The target is the chemotaxis protein CheW from Alteromonadales.

Target sequence: MSESGALIKEIEDDSVWLQYLTFHLDSDILGVELKEIKEVLEVKELTILPRTPDYMRGVTNLRGQLIPVIDLKSKFGMGLTEFTIDTCVIIVEITVNDEIMSVGALVDSVRGVVEFTQSAIDPAPKMGSSIDVRFILGMGKHDNEFFSILDIPALFTIEELSAGEAMGPVSSQIN

Starting minibinder: QDAEELAEEMLEALEEGAPIDELEEFLEAIFEEAEDEEEWFIALMRLMVDAGENKERLKEVLERIAARQ

Backbone model:
Amino acid sequence: MSESGALIKEIEDDSVWLQYLTFHLDSDILGVELKEIKEVLEVKELTILPRTPDYMRGVTNLRGQLIPVIDLKSKFGMGLTEFTIDTCVIIVEITVNDEIMSVGALVDSVRGVVEFTQSAIDPAPKMGSSIDVRFILGMGKHDNEFFSILDIPALFTIEELSAGEAMGPVSSQIN
Amino acid sequence: QDAEELAEEMLEALEEGAPIDELEEFLEAIFEEAEDEEEWFIALMRLMVDAGENKERLKEVLERIAARQ
């Protein structure tokens, strides 16, 4: 016997709207929950830093702060991002040694913001994704397009930022 | 955590207007004291977060070190 209270609870949960910024890495479409994003910027000139992994594309100046810029395609083993008029940096916050700092995620282009309820998000696939499933919270669908929802906190830990596994030529980190 | 202690000393020198050559020496020392890329990365992040008004001087030091390849 179904309960009307259960239906009300489900409707109440569906009343929570989640917003995602969607963007491209090559032909893949990804999304990040908008609340995790401070802002989206065009790419400016980057200062290259010595002895950093190739996915650490450099630093840029944002309102008096130097922001490190991380190449998401490179981090996922998809090669280095080519800078074009569409290239963007998505600014997020991370914790480093118990301090909050901003980090930029370099992407091929930003698509836009989509909205839907939590119930419209499918679980992360166990197989068939080109991106390491550890960084995928789930799958969204909007206008017959699917996108992978990134787990920004999991991706931007010191351990993941310092790991060279997806860097450059295949051989340098595997030997 | 010697590399982070050197980063704090570099930040003090930066605030006091130390010459670029002295700041380069600090950065080189941080490179040498860092045990791995993670420790170096943490020191860099500290410098970038705390540079404040001195960000352009810090950028100049980083560029000079980068150009020595």

All structures and outcomes below are computed predictions, plausible but untested by experiment.

The first step mutated the binder with Phe41Trp + Ile42Thr + Leu44Tyr + Glu56Asp, a predicted setback. Phe41 had rested against the target's Ile158 and Leu161, Ile42 against Ile158, and Glu56 had hydrogen-bonded to target Asn61. The variant could not be placed reliably, so crowding by the larger rings is only a guess.

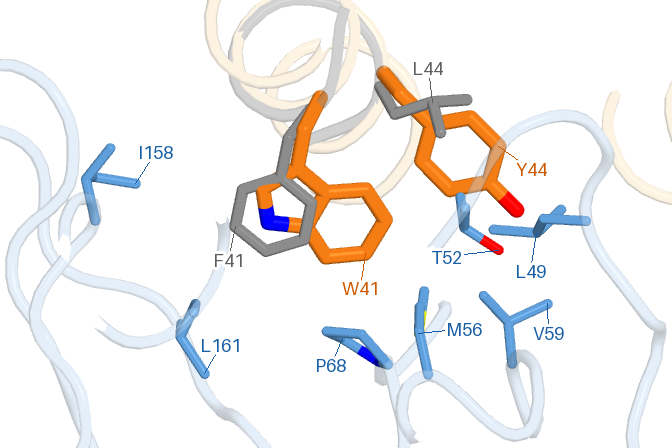
Phe41Trp and Leu44Tyr overlaid on the earlier pose near Leu49, Ile158 and Leu161, with old side chains gray, new ones orange and target residues blue. The close-ups each come from a single predicted structure, whose polar contacts are dashed; the text follows the consensus of the predictions, so the two can differ.

Following Glu38Ala + Met45Phe + Glu63Arg + Ile65Ala, the modelled complex was far less stable. The original side chains had met the target at Ser162, Pro68 and Met101, Thr47, and Pro50, respectively. No dependable binding mode emerged to show which change mattered.

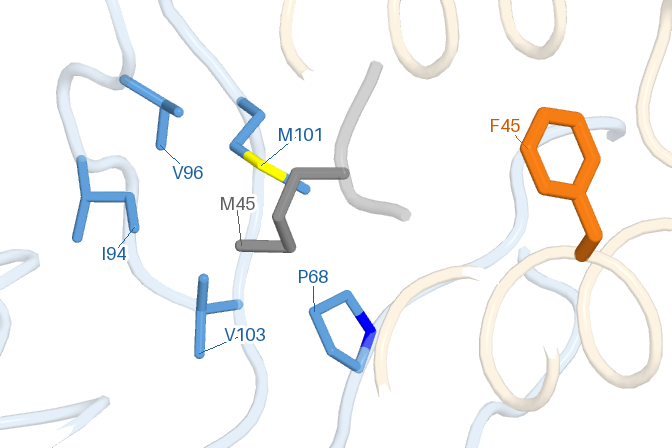
Met45Phe overlaid on the earlier pose near target Pro68 and Met101.

The Ile42Tyr + Ile65Val variant was built from the running best, still the starting design, and was predicted to bind neither more strongly nor more weakly. Tyr42 kept target Ile158 and added Val96 and Leu161, while Val65 still reached target Pro50. The extra contact brought no net gain, and neither mutation was kept.

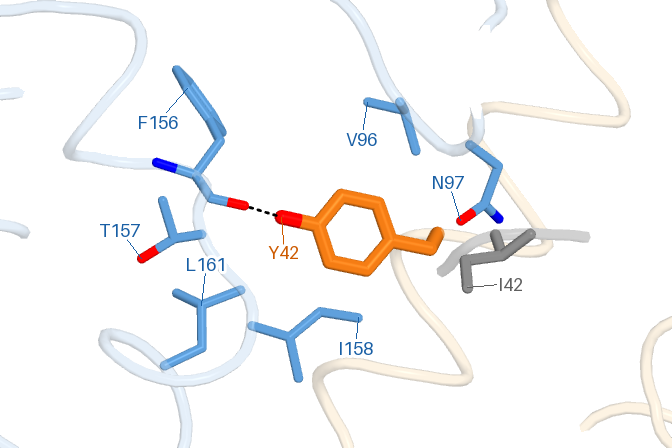
Ile42Tyr with target Val96, Ile158 and Leu161.

Against the running best, Asp36Ser + Glu37Leu + Leu62Phe won on predicted binding by a wide margin, and all three were carried forward. Glu37, on the binder's third helix, had only grazed target Arg51 and Pro53, whereas Leu37 settled against Pro53 and Ser162. Phe62, on the fourth helix, extended the old contact with target Leu49 to Pro50. Loop position 36 stayed clear of the target. Better nonpolar coverage of the target's proline-containing loop is a plausible explanation.

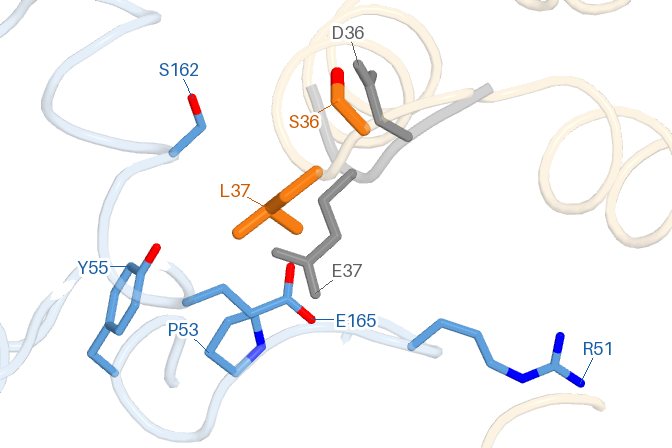
Glu37Leu and Asp36Ser with target Arg51, Pro53 and Ser162.

A quick pass on Phe31Tyr + Leu37Gln + Lys55Pro suggested no change in predicted binding. Tyr31 lay against target Arg51 as the phenylalanine had. Gln37 traded leucine's packing for a hydrogen bond to that arginine's backbone, perhaps an even exchange. Pro55 kept target Gly64 and Leu66 but lost Asn61. The running best stayed.

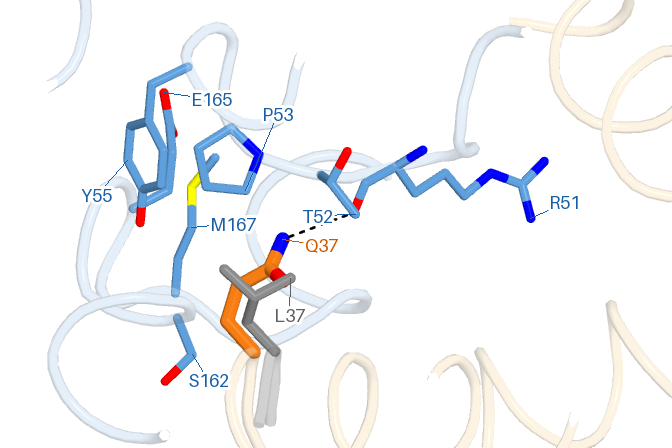
Leu37Gln with target Arg51, Pro53 and Ser162.

Met48Phe + Gln69Tyr amounted to a large predicted setback. Met48 had fitted among the target's Leu49, Val59, Leu66 and Pro68, and the terminal Gln69 had leaned on target Arg51. A rigid ring may fit that hydrophobic patch less well than flexible methionine, though the model gave no trustworthy pose to check.

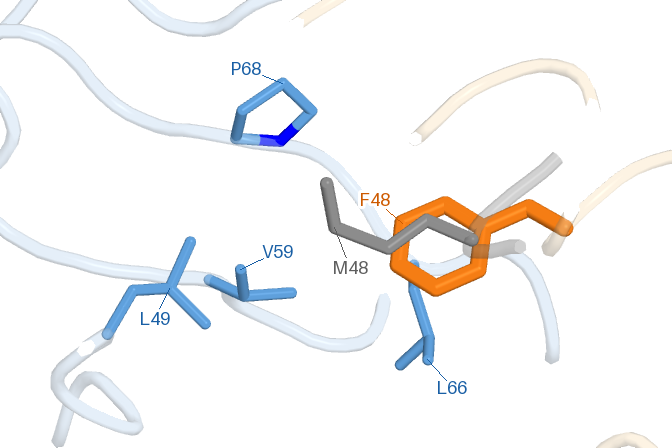
Met48Phe with target Leu49, Val59, Leu66 and Pro68.

Following Met48Val + Val49Ala + Lys55Phe, the computed complex was less stable. Val48 reached only Leu66 of that target patch, and Ala49 lost target Met101. Phe55 picked up target Thr47 and kept Leu66 but gave up Asn61 and Gly64. The shorter side chains probably left hydrophobic surface uncovered.

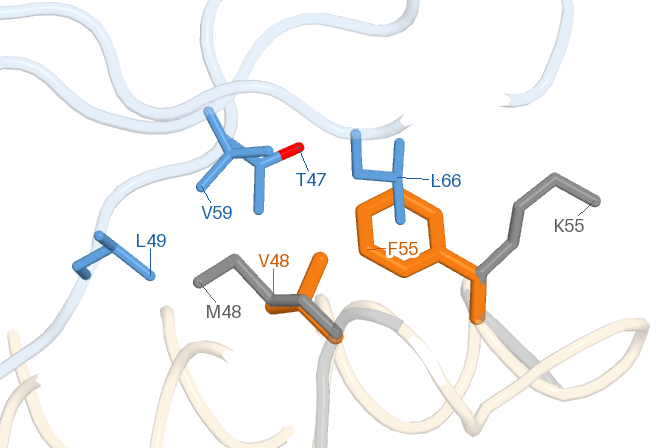
Met48Val and Lys55Phe near target Thr47, Val59 and Leu66, with the old binder overlaid on the new pose.

Built from the running best, Glu28Lys + Phe31Tyr + Glu38Leu was predicted to be much the weaker binder. Reversing the charge at 28 removed a salt bridge to target Arg51, although Tyr31 stayed against it. Leu38 left target Ile158 for Val96, Leu161 and Ser162, and the binder shifted, pulling its Phe41 off Leu161. Both the lost charge pair and the shift may have contributed.

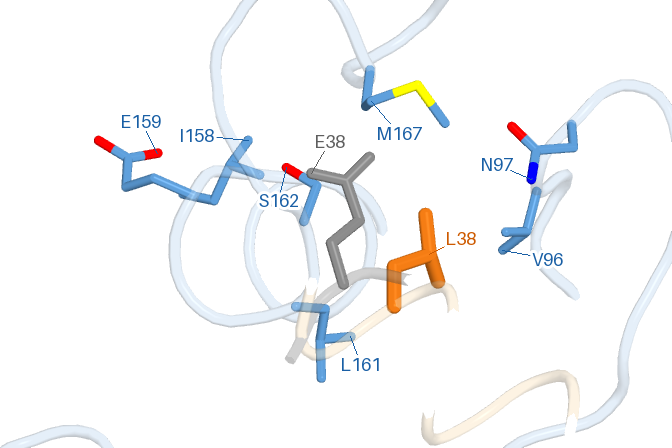
Glu38Leu with target Val96, Ile158, Leu161 and Ser162.

Against the running best, Glu63Gln + Gln69Phe likely lost heavily on predicted binding. Glu63 had touched target Thr47, and Gln69 target Arg51. The variant's placement was uncertain, and those modest contacts do not explain so large a drop.

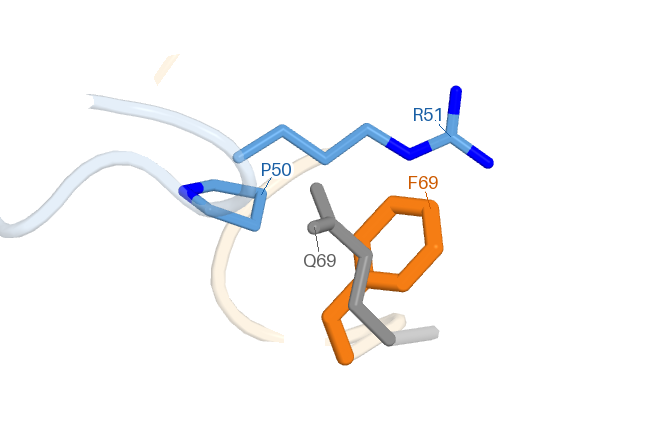
Gln69Phe with target Pro50 and Arg51.

At first look, Phe31Tyr + Met45Phe seemed to help predicted binding, and it became the running best. Tyr31 added target Met167 to its Arg51 contact. Met45 had touched target Ile94, Val96 and Met101, whereas Phe45 kept Met101 and spread across Met56, Pro68, Ile158 and Leu161. The ring plausibly filled this hydrophobic surface better. Both mutations had appeared separately in losing variants, which shows how little a combined result says about each member.

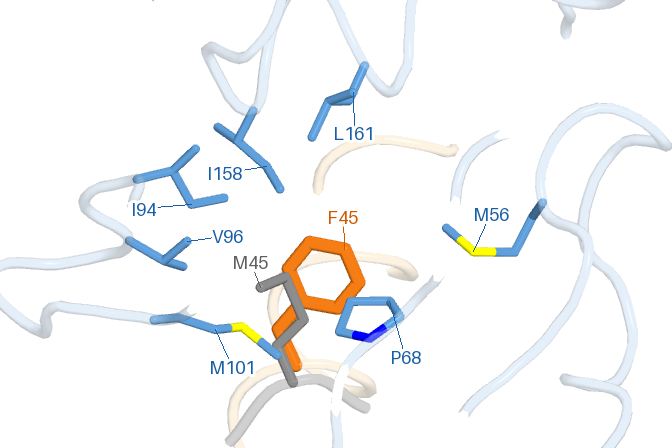
Met45Phe with target Met56, Pro68, Met101, Ile158 and Leu161.

The summary for Tyr31Leu + Leu37Asn + Phe41Tyr + Phe62Lys was a major predicted setback. Phe41 had been nestled among target Thr52, Pro53, Tyr55, Met56, Ile158, Leu161 and Ser162, while Leu37 and Phe62 covered target Pro53 and Pro50. Making all three more polar, while removing the ring beside target Arg51, probably undermined the packing. No credible complex was found.

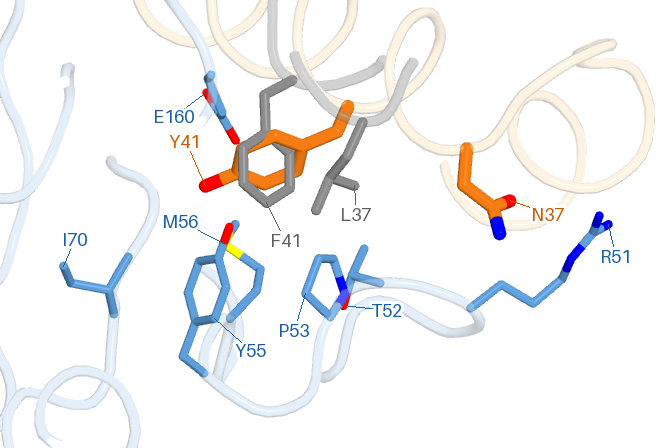
Phe41Tyr and Leu37Asn with target Pro53, Tyr55 and Met56.

Following Leu37Met + Leu44Pro + Glu63Arg + Ile65Glu, the predicted complex was much less stable. The replaced residues had lined the target's loop from Thr47 to Pro53. The new arrangement was unresolved, but proline tends to disrupt a helix, and glutamate is a poor substitute for isoleucine against target Pro50.

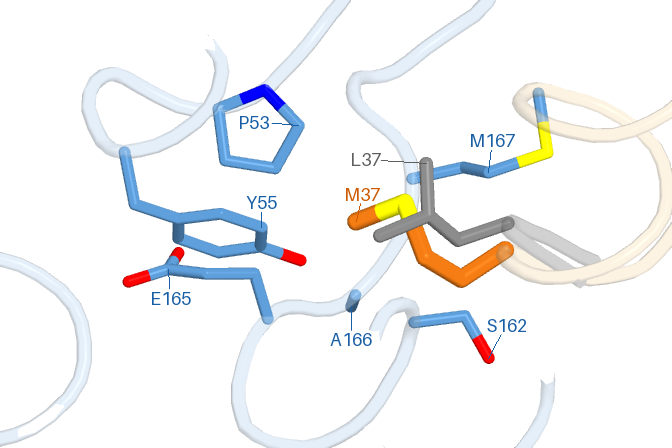
Leu37Met overlaid on the earlier pose near target Pro53, Ser162 and Met167.

The Ser36Glu + Leu44Phe + Glu56Val + Ala66Pro variant, made from the running best, was computed to bind far more weakly. Ser36 and Glu56 had hardly met the target, whereas Leu44 contacted its Leu49, and Ala66 its Ile48 and Pro50. Extra bulk at 44 or a distorted fourth helix could be responsible, though no reliable pose supported either idea.

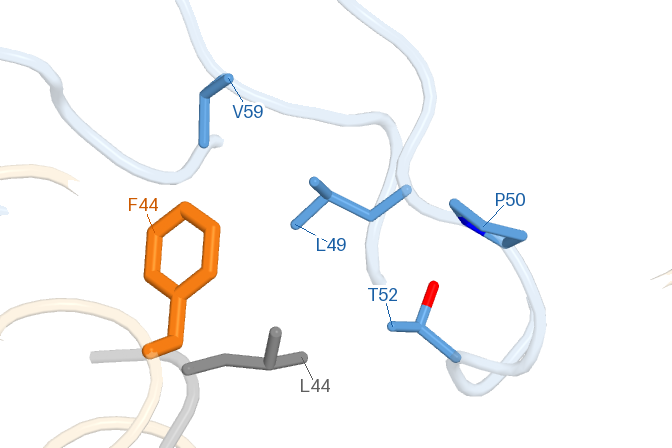
Leu44Phe with target Leu49, Pro50 and Val59.

Against the running best, Glu4Ser + Phe41Leu + Met48Tyr + Ala66Val lost badly on predicted binding. Ser4 dropped a hydrogen bond to target Asn97. Leu41 kept only target Met56 from the phenylalanine's pocket, meeting Glu160 and Ala163 instead. Tyr48 lost target Leu49, Pro68 and Met101, while Val66 kept alanine's partners. The binder shifted, perhaps because its central side chains no longer matched the surface.

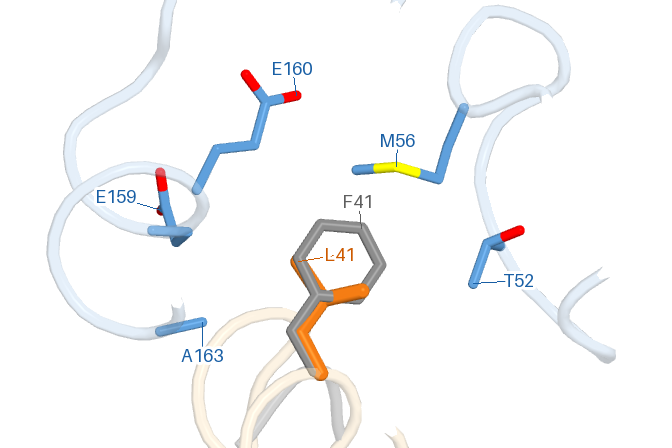
Phe41Leu near target Met56, Glu160 and Ala163, with the old binder overlaid on the new pose.

A quick pass on Gln1Ser + Glu35Arg + Asp50His + Glu53Pro pointed to better predicted binding, and the set was kept. Asp50 had no steady contact in the running best, and in the starting design it had sat unfavorably close to target Glu99. His50 lay against that glutamate and hydrogen-bonded to it, and the binder's Arg46 gained a salt bridge to it too. Arg35 only brushed the target, and positions 1 and 53 stayed away. Better pairing with Glu99 is the likeliest reason, though it was not isolated.

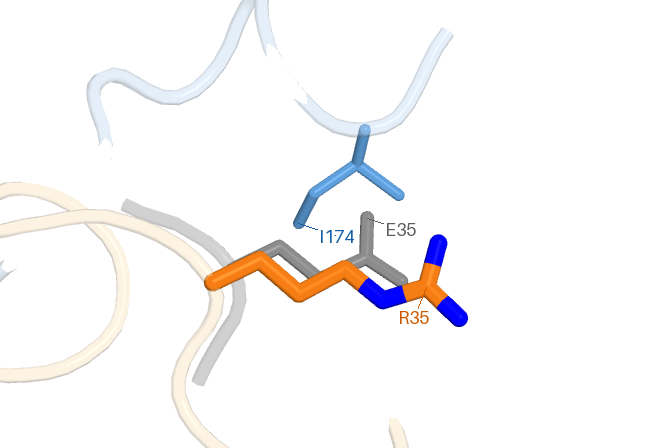
Glu35Arg with target Ile174.

Glu38Asp + Phe41Lys came out as a predicted setback. Asp38 lost target Ile158 while remaining near the like charge of Glu159. Lys41 hydrogen-bonded to target Tyr55 but gave up the ring's extensive packing, probably a poor trade in a largely nonpolar pocket.

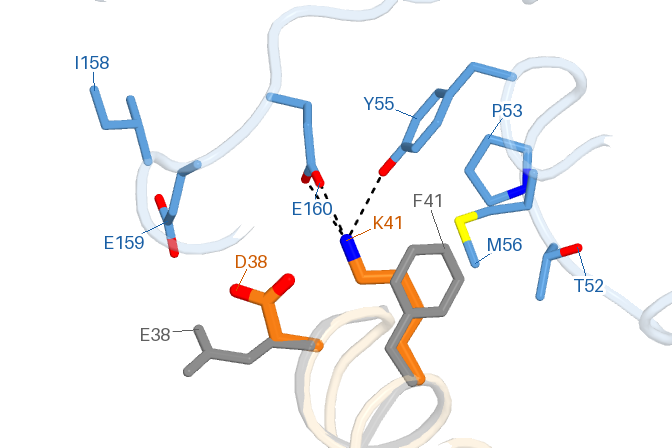
Phe41Lys and Glu38Asp with target Tyr55, Ile158 and Glu159.

Following Leu37Phe + Glu38Val + Phe45Tyr + Lys55Gln, the modelled complex was less stable. Phe37 reached target Thr52, Met56 and Leu161 but left Ser162 and Met167, and Val38 made only glancing contacts. Tyr45 hydrogen-bonded to the backbone of target Ser102 but lost Met56 and Ile158. Gln55 hydrogen-bonded to target Asn61 and Gly64. The binder shifted, and the new bonds apparently did not repay the disturbed packing.

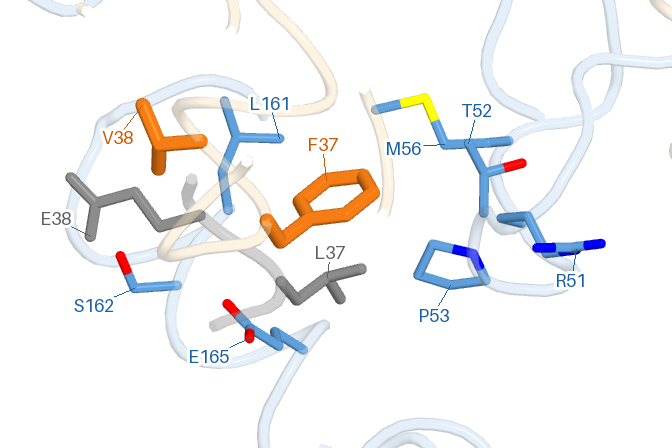
Leu37Phe and Glu38Val with target Pro53, Met56, Leu161 and Glu165.

The best design overall carried Gln1Ser + Phe31Tyr + Glu35Arg + Asp36Ser + Glu37Leu + Met45Phe + Asp50His + Glu53Pro + Leu62Phe. It had a confidently modelled interface and was predicted to bind far better than the start.

Final sequence: SDAEELAEEMLEALEEGAPIDELEEFLEAIYEEARSLEEWFIALFRLMVHAGPNKERLKEVFERIAARQ

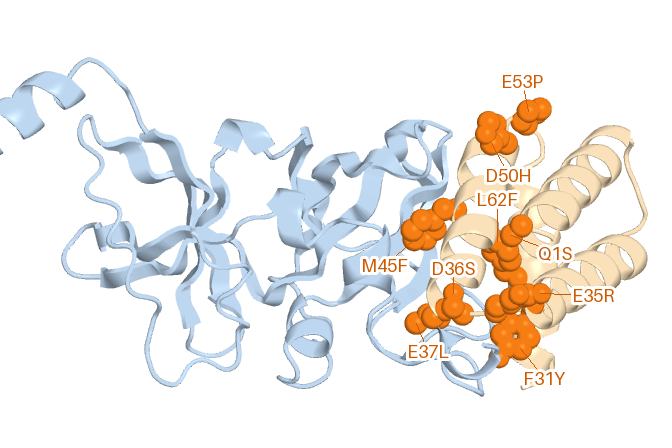
The final complex, with the target pale blue, the binder pale orange and side chains that differ from the start as orange spheres.

The predictions favor a hydrophobic face on the binder's third helix: Leu37 against target Pro53, Phe41 in the pocket around Tyr55, Met56 and Leu161, Phe45 over Pro68 and Met101, and flexible Met48 beside Val59 and Leu66. They also favor nonpolar cover for target Leu49 and Pro50 from the binder's Leu44, Phe62 and Ile65. Around that core, the preferred design surrounds target Arg51 with Glu28, Tyr31 and Trp40, and meets target Glu99 with Arg46 and His50.

The predictions argue against replacing the binder's Phe41, Leu44 or Met48, putting proline at 44 or 66, or placing a positive charge at 28. Changes to Glu38, Glu63 and Gln69 also appeared only in losing variants. Since every step combined mutations, these are tendencies, and none was established for a single position.